Replacements in an antibody against a Methylibium heavy metal transporter

The target was a heavy metal transporter from unclassified Methylibium: MRTPLILATAGLLFMASAQAVTTTKITVNGMVCAFCAQGIEKKLSALPQTRAVYVDLGEKIVAVEAREGQTIDVDKVRAEIKDAGYDVVKVEAIEQSVESLRAAAAKAKKK

The starting antibody Fv, numbered sequentially along each chain, was: VH: QVQLQESGPGLVKPSETLSLTCTVSGFSISDYDLHWVRQAPGKGLEWLGVILYSGSTSYNTPFTSRLTISVDTSKNQFSLKLSSVTAADTAVYYCARDHYNRLDHWGQGTLVTVSS VL: EIVLTQSPDFQSVTPKEKVTITCRASQSVYYFLHWYQQKPDQSPKLLIKHASTLESGIPSRFSGSGSGTDFTLTINSLEAEDAATYYCQQTFTKSGTFGQGTKLEIK

Backbone model:
């Protein structure tokens, strides 16, 4: 756990601001219909720990950003995705906000 | 315990407005999309329309000029109004809950007869 | 407009037989096809969601298969209580179109 101490020291406050952002990025299969996928966004946004949700059909991603100090219930998220008819391929914890993911996706689509 | 219950007059005169209410329990109507489906005697299921949790509505094409679906979140109820009814509107009317684009819970249905 | 056509419209069946009902969509609905059972004088009940997934509490003698435009509901070892009308429904579009129904009667 050497790196957390280094990340907590001065001059790295820009990097430390990423510590407050915890996003669960879920790669899914079967997400081919925008209307069908809207239910996931609604249900996951309603969870008490959720700050923001991003669903991307093109990248086949569901991203759930936790509220500060909260932890996403990954088992609940998996269950909702399966109940919606999709398969979870991979789950990753990332330090990127939903806002940043959304902006990156919008920029990529303009190419 | 998820339950939906239709209520309203069982007899409506031609040219008048059919008005039904669905009362739900075991869930909040603000969390689900909600549908009306009907079934004429001896016939199949006919989808009428949906009110999305956002408040937006979508109606089956033949009904777009006559159908209104609305919600009263304070009473945990949603309703159907079908104007200018004829004998062809005689049917059992069902309300149903949408869960991930499938109707997982249905009311017991209420028969509405359009007759003079 | 997506049209769902079921086959057959009606079938008289003997208990313990295997029964197959089909649903054909006029265009691809991928896996967004569901099956409902409606017994006489009852409301419809969800049996199978997303083409092949059994709804909780539904007996394992029911199964579904297919994707795209061609779907099948199968009842293995039919029971007398399975006498009902069966409907497919697509939800790839907002309208949620139903098939015309298949009525099963017990001989």
């Amino acid at each position: 756990m050497r790196t957390p101490l280094i990340l907590a020291t001065a001059g790295l406050l820009f990097m430390a601001s990423a510590q407050a952002v915890t996003t669960t990025k879920i790669t899914v299969n079967g997400m081919v219909c925008a209307f069908c996928a809207q239910g996931i966004e609604k249900k996951l946004s309603a969870l008490p720990q959720t700050r923001a949700v991003y669903v991307d059909l093109g990248e086949k991603i569901v991203a759930v950003e936790a509220r500060e100090g909260q932890t996403i219930d990954v088992d609940k998220v998996r269950a909702e995705i399966k109940d919606a008819g999709y398969d979870v391929v991979k789950v990753e914890a990332i330090e990127q906000s939903v806002e940043s993911l959304r902006a990156a996706a919008a920029k990529a689509k303009k190419k | 315990q998820v339950q939906l219950q239709e209520s309203g007059p069982g007899l409506v005169k031609p040219s008048e407005t059919l008005s039904l209410t669905c009362t739900v329990s075991g869930f909040s109507i603000s969390d689900y999309d909600l549908h009306w489906v009907r079934q004429a005697p001896g016939k199949g299921l006919e989808w009428l329309g949906v009110i999305l949790y956002s408040g937006s509505t979508s109606y089956n094409t033949p009904f777009t000029s006559r159908l209104t679906i609305s919600v009263d979140t304070s009473k945990n109820q949603f309703s159907l109004k079908l104007s200018s009814v004829t004998a062809a509107d005689t049917a059992v009317y069902y309300c149903a809950r949408d869960h991930y684009n499938r109707l997982d819970h249905w009311g017991q249905g209420t028969l509405v007869t359009v007759s003079s | 407009e997506i049209v769902l056509t079921q086959s057959p419209d009606f079938q008289s069946v003997t208990p313990k037989e295997k029964v197959t009902i089909t649903c054909r969509a006029s265009q691809s609905v991928y896996y967004f096809l569901h099956w409902y059972q409606q017994k006489p004088d009852q409301s419809p009940k969800l049996l199978i969601k997303h083409a092949s997934t059994l709804e909780s509490g539904i007996p394992s003698r029911f199964s579904g298969s297919g994707s795209g435009t061609d779907f099948t509901l199968t009842i293995n070892s039919l029971e007398a209580e399975d006498a009902a009308t069966y409907y497919c429904q697509q939800t790839f579009t907002k309208s949620g179109t139903f098939g015309q129904g298949t009525k099963l009667e017990i001989k």

All the structures and outcomes here were computed, and none was measured in an experiment.

The first mutant carried heavy-chain p.Asp33Tyr, and the modelled interface improved. The aspartate, in CDR-H1, had made no lasting contact, whereas the tyrosine lay against the target's Phe35 and hydrogen-bonded to its Gln38. A long aromatic side chain with a polar tip probably suited that mixed surface. Nearby, heavy-chain Asp31 gained a salt bridge to target Lys42. This mutant became the parent sequence.

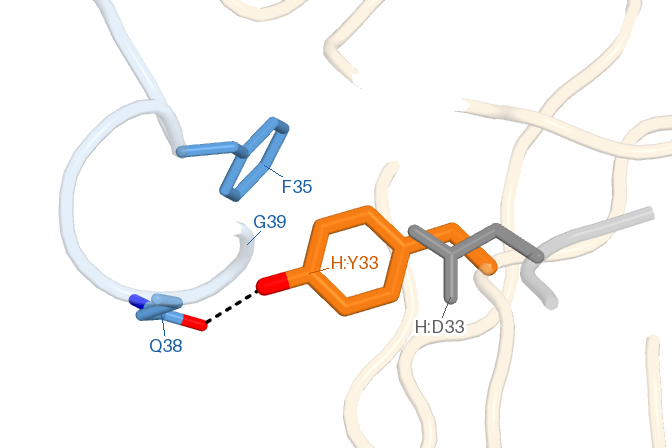
Heavy-chain p.Asp33Tyr, with the old side chain gray, the new one orange, and target Phe35, Gln38 and Gly39 blue. Each close-up shows one of several predicted models, with close polar atoms joined by dashes; the discussion ignores those that don't recur across predictions.

Next came heavy-chain p.Tyr32Trp with light-chain p.Gly96Tyr, a pair predicted to be strongly beneficial. The tryptophan rested against target Lys43, to which the old tyrosine had hydrogen-bonded. In CDR-L3, where glycine had offered no contact, the new tyrosine reached target Phe35. Both larger side chains may have buried more surface, though this mutant could not separate their contributions. Both entered the parent sequence.

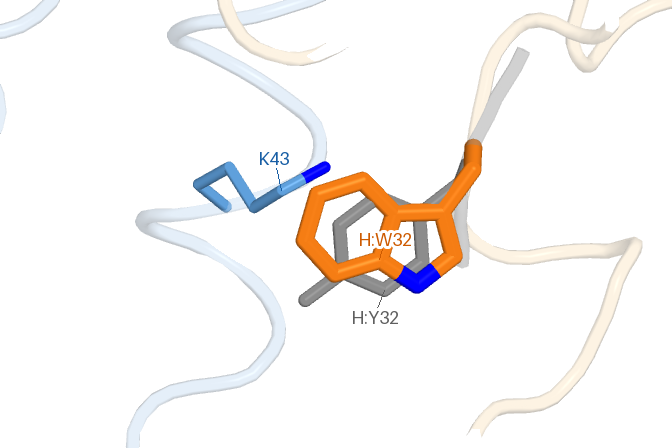
Heavy-chain p.Tyr32Trp beside target Lys43.

With light-chain p.Tyr30Asp, the modelled interface deteriorated. Old and new residues alike touched target Met31 from CDR-L1, so the contacts offered no clear explanation. Perhaps a small charged group was a poorer partner for methionine than a ring. The parent sequence stayed as it was.

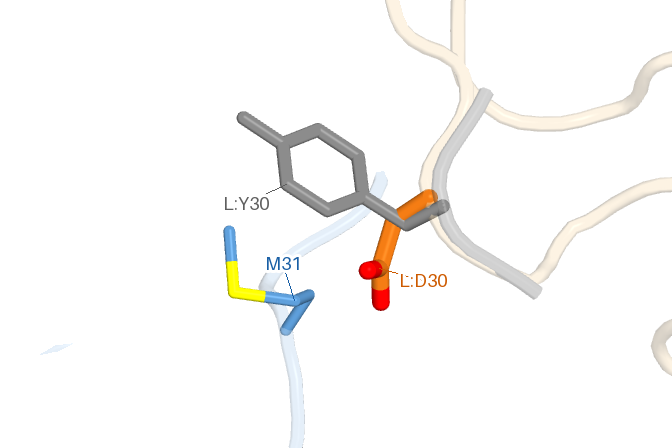
Light-chain p.Tyr30Asp beside target Met31.

Light-chain p.Tyr96Leu was predicted to be strongly deleterious. Leucine lost the tyrosine's contact with target Phe35, and heavy-chain Tyr33 lost its hydrogen bond to that residue's backbone. Hydrophobicity alone was apparently insufficient without the reach or flat face of the ring, and the tyrosine was kept.

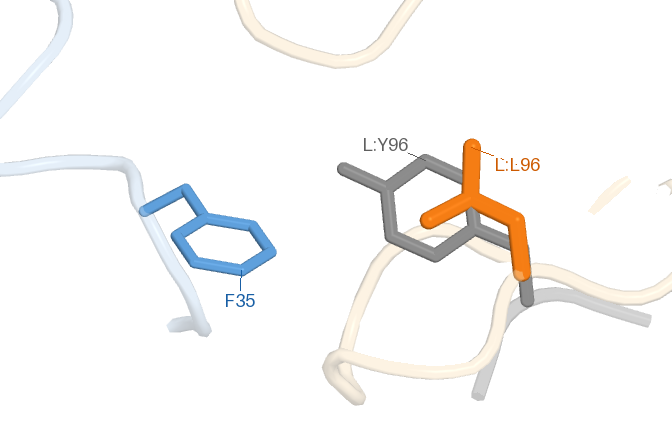
Light-chain p.Tyr96Leu next to target Phe35.

When heavy-chain p.Asn101Leu was combined with light-chain p.Tyr96Asn, the modelled interface deteriorated sharply. In CDR-H3, leucine settled against target Phe35, where the original asparagine had only grazed target Cys33, Phe35 and Cys36. Light-chain position 96, however, again lost hold of Phe35. That loss might have sufficed, leaving the leucine's effect unclear. Neither replacement was retained.

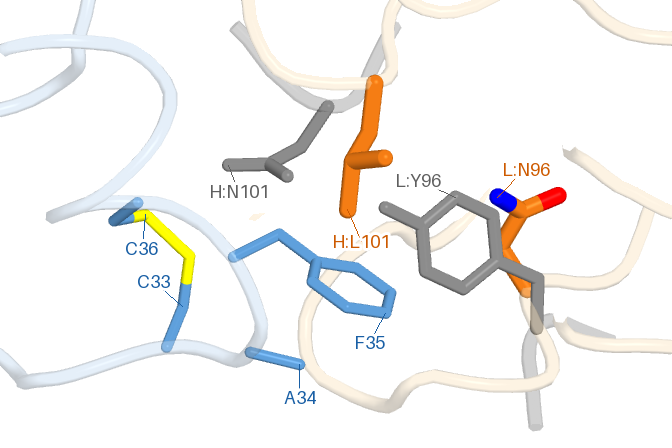
Heavy-chain p.Asn101Leu and light-chain p.Tyr96Asn with target Cys33, Ala34, Phe35 and Cys36.

Pairing heavy-chain p.Asn101Leu with light-chain p.Lys94Ser was also predicted to be highly deleterious. The leucine met target Phe35 and Cys36, but serine gave up the lysine's contacts with target Ala34 and Phe35. The lysine's long hydrocarbon stem had plausibly served as a packing surface in CDR-L3, although either replacement could have done the harm. Both were dropped.

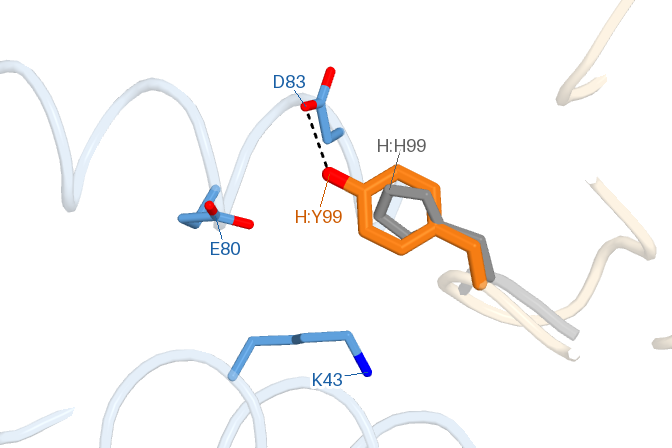
Heavy-chain p.Asn101Leu near target Cys33, Phe35 and Cys36.

Heavy-chain p.Leu52Asp and p.His99Tyr together made the modelled interface deteriorate markedly. Tyrosine preserved the histidine's hydrogen bond to target Asp83 and added contact with target Lys43. In CDR-H2, aspartate lost the leucine's contact with target Phe35, while neighbouring heavy-chain Tyr53 came away from target Gln38 and Gly39. A charge beside the phenylalanine was a likely but unproven cause. The parent sequence was unchanged.

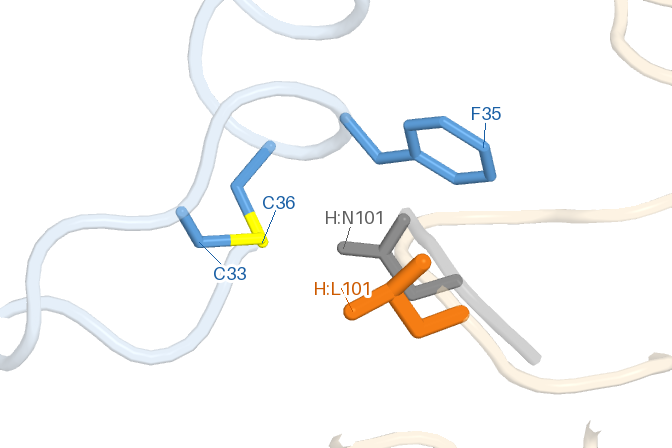
Heavy-chain p.His99Tyr with target Lys43, Glu80 and Asp83.

A mutant bearing heavy-chain p.Tyr53Trp and p.Tyr100Met was predicted to be very deleterious and was set aside. Tryptophan still touched target Gln38 and Lys42, but lost the contact with Gly39 and the hydrogen bond to Lys43. Methionine kept much of the CDR-H3 tyrosine's packing, yet no longer touched target Asp83 and had no hydroxyl to bond with target Glu80. The missing polar contacts may have mattered at either site.

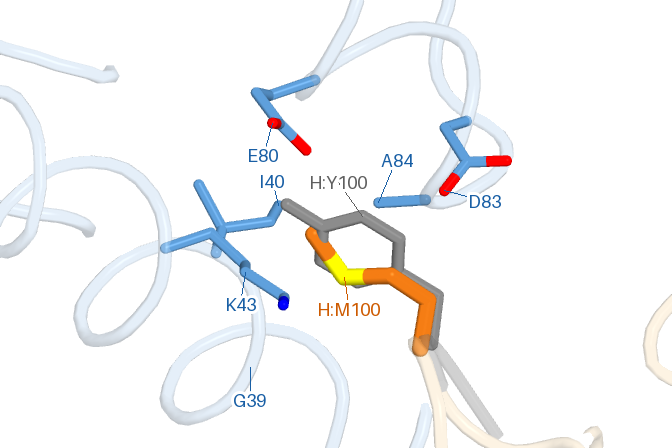
Heavy-chain p.Tyr100Met among target Gly39, Ile40, Lys43, Glu80, Asp83 and Ala84.

On its own, heavy-chain p.Tyr53Ser caused a large deterioration of the modelled interface. The tyrosine had spanned Gln38, Gly39, Lys42 and Lys43 on a target helix, whereas serine reached only Lys42. Heavy-chain Asp31 also lost its salt bridge to that lysine. A hydroxyl without the ring seemed too short to cover this helix, and the tyrosine stayed.

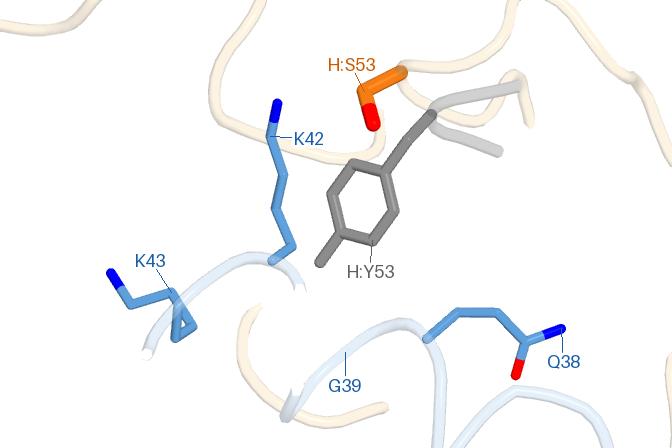
Heavy-chain p.Tyr53Ser facing target Gln38, Gly39, Lys42 and Lys43.

Heavy-chain p.Arg102Tyr with light-chain p.His50Asn was predicted to be severely deleterious. The arginine had held target Asp83 through a salt bridge and a hydrogen bond to its backbone, while the CDR-L2 histidine had covered target Ala84 and Gly85. The mutant could not be placed reliably on the target, so its contacts were unknown. Losing the charge pair was one possible reason, and neither replacement went forward.

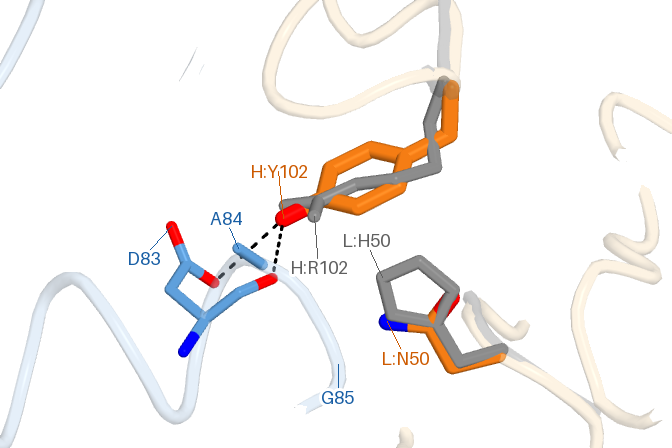
Light-chain p.His50Asn and heavy-chain p.Arg102Tyr with target Asp83, Ala84 and Gly85.

After heavy-chain p.Leu52Gln and light-chain p.Thr93Tyr, the modelled interface deteriorated greatly, and both were discarded. Glutamine merely brushed target Phe35 and Gln38, in place of the leucine's packing against Phe35. Light-chain position 93 made only glancing contact before and after. As with aspartate, this suggested that a polar residue was unsuited to heavy-chain position 52, though neither was tested alone.

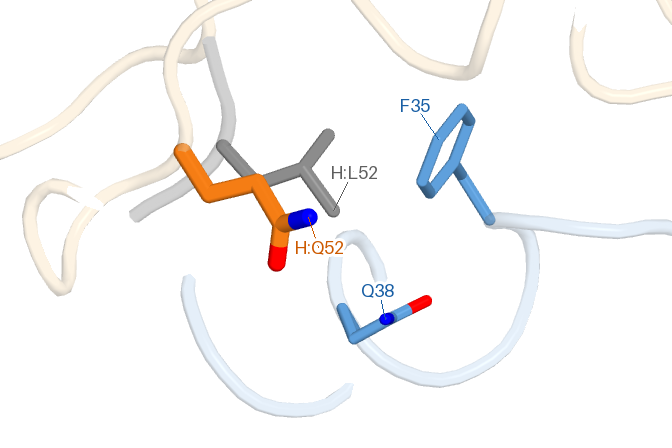
Heavy-chain p.Leu52Gln near target Phe35 and Gln38.

The single replacement heavy-chain p.Tyr100Lys was predicted to be strongly deleterious. The tyrosine had nestled among target Gly39, Ile40, Lys43, Asp83 and Ala84 and hydrogen-bonded to Glu80. With lysine, no dependable arrangement of the complex emerged. Despite the acidic residues nearby, a flexible cation presumably could not fill the space between the helices as the ring had. The parent sequence kept its tyrosine.

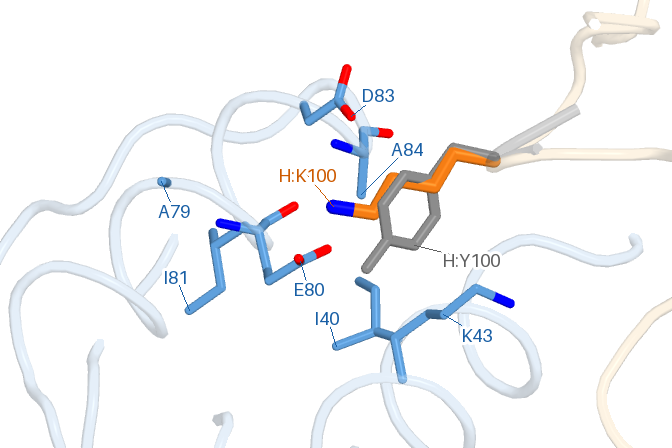
Heavy-chain p.Tyr100Lys, overlaid on the parent's pose, with target Ile40, Lys43, Ala79, Glu80, Ile81, Asp83 and Ala84.

Combining heavy-chain p.Arg102Glu with light-chain p.His50Pro made the modelled interface deteriorate severely. The original residues had engaged the target from Asp83 to Gly85, but the mutant's placement was too uncertain to show new contacts. Glutamate might have repelled target Asp83, and proline might have distorted CDR-L2. Neither was kept.

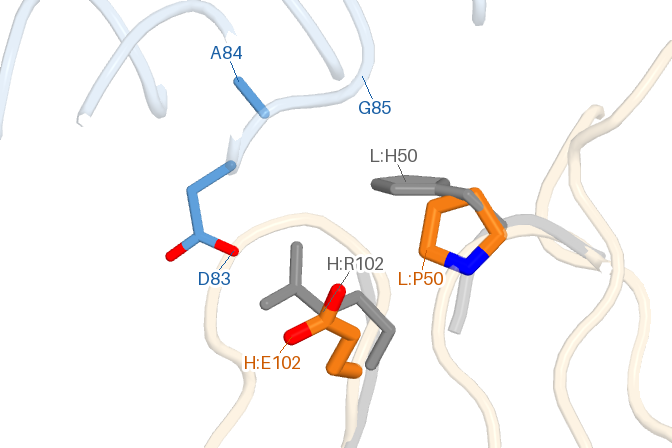
Light-chain p.His50Pro and heavy-chain p.Arg102Glu, overlaid on the parent's pose, with target Asp83, Ala84 and Gly85.

Light-chain p.Tyr30Asp together with light-chain p.Tyr31Arg was predicted to be beneficial. Position 30 still touched target Met31. The arginine gave up the tyrosine's contacts with target Gly30 and Met31, kept the packing and backbone hydrogen bond at Gly85, and added a salt bridge to Asp87. Light-chain Phe92 also gained contact with target Met31 and Val32. Because the aspartate alone had been deleterious in the same parent sequence, the gain pointed to the arginine, probably through its new charge pair. Both replacements were carried forward.

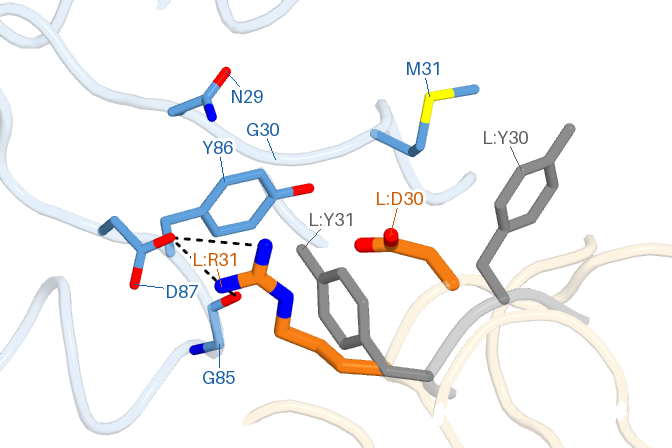
Light-chain p.Tyr31Arg and p.Tyr30Asp with target Asn29, Gly30, Met31, Gly85, Tyr86 and Asp87.

With heavy-chain p.Ser30Trp and light-chain p.Phe32Asn, the modelled interface deteriorated substantially. Heavy-chain position 30 bonded to target Lys42 through its own backbone with either side chain. The asparagine still touched target Cys33, reached Met31 and hydrogen-bonded to the backbone of Val32, but lost the phenylalanine's contacts with Cys36 and Tyr86. The missing aromatic packing seemed the likelier cause, though the tryptophan could not be excluded. Both were rejected.

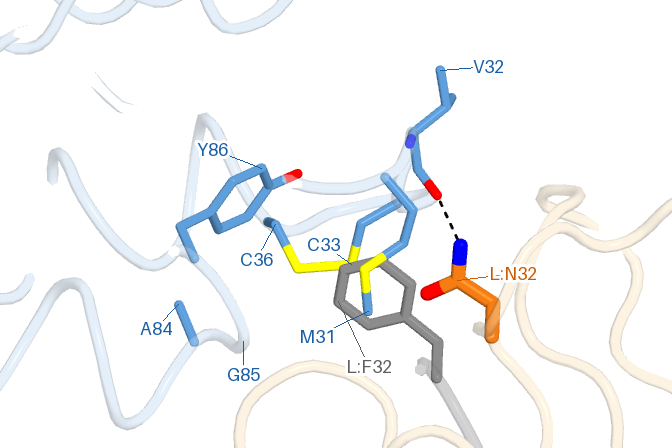
Light-chain p.Phe32Asn among target Met31, Val32, Cys33, Cys36, Ala84, Gly85 and Tyr86.

The best design of the series thus carried heavy-chain p.Tyr32Trp and p.Asp33Tyr with light-chain p.Tyr30Asp, p.Tyr31Arg and p.Gly96Tyr. Its interface was confidently modelled and greatly improved over the start, and its sequence was: VH: QVQLQESGPGLVKPSETLSLTCTVSGFSISDWYLHWVRQAPGKGLEWLGVILYSGSTSYNTPFTSRLTISVDTSKNQFSLKLSSVTAADTAVYYCARDHYNRLDHWGQGTLVTVSS VL: EIVLTQSPDFQSVTPKEKVTITCRASQSVDRFLHWYQQKPDQSPKLLIKHASTLESGIPSRFSGSGSGTDFTLTINSLEAEDAATYYCQQTFTKSYTFGQGTKLEIK

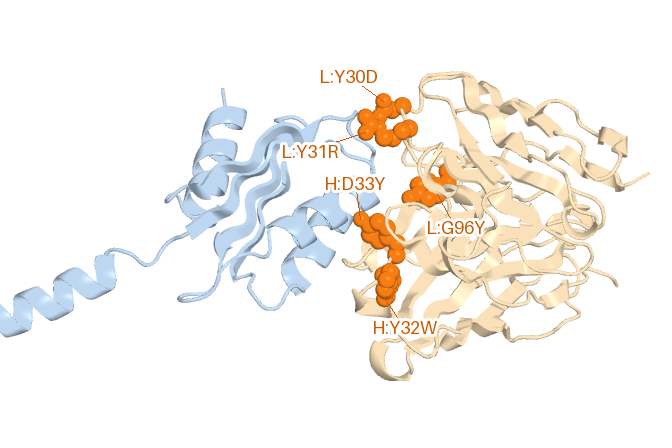
The whole final complex, with the target pale blue, the antibody pale orange, and side chains that differ from the start as orange spheres.

Overall, the predictions favored surrounding target Phe35 with aromatic and hydrophobic side chains: tyrosines at heavy-chain 33 and light-chain 96 and, less certainly, heavy-chain Leu52 and the stem of light-chain Lys94. Along the target's helices they favored heavy-chain Tyr53 and Tyr100, which offered broad rings with polar tips. The target's acidic edge appeared to suit positive partners, with light-chain Arg31 meeting Asp87, and heavy-chain Arg102 and light-chain Lys49 meeting Asp83. Paired replacements also hinted at a preference for rings at position 32 of both chains and at light-chain 50. The predictions disfavored trading the central tyrosines for shorter or more flexible residues and, more tentatively, swapping the hydrophobic partners of target Phe35 for polar ones or removing the arginine facing target Asp83.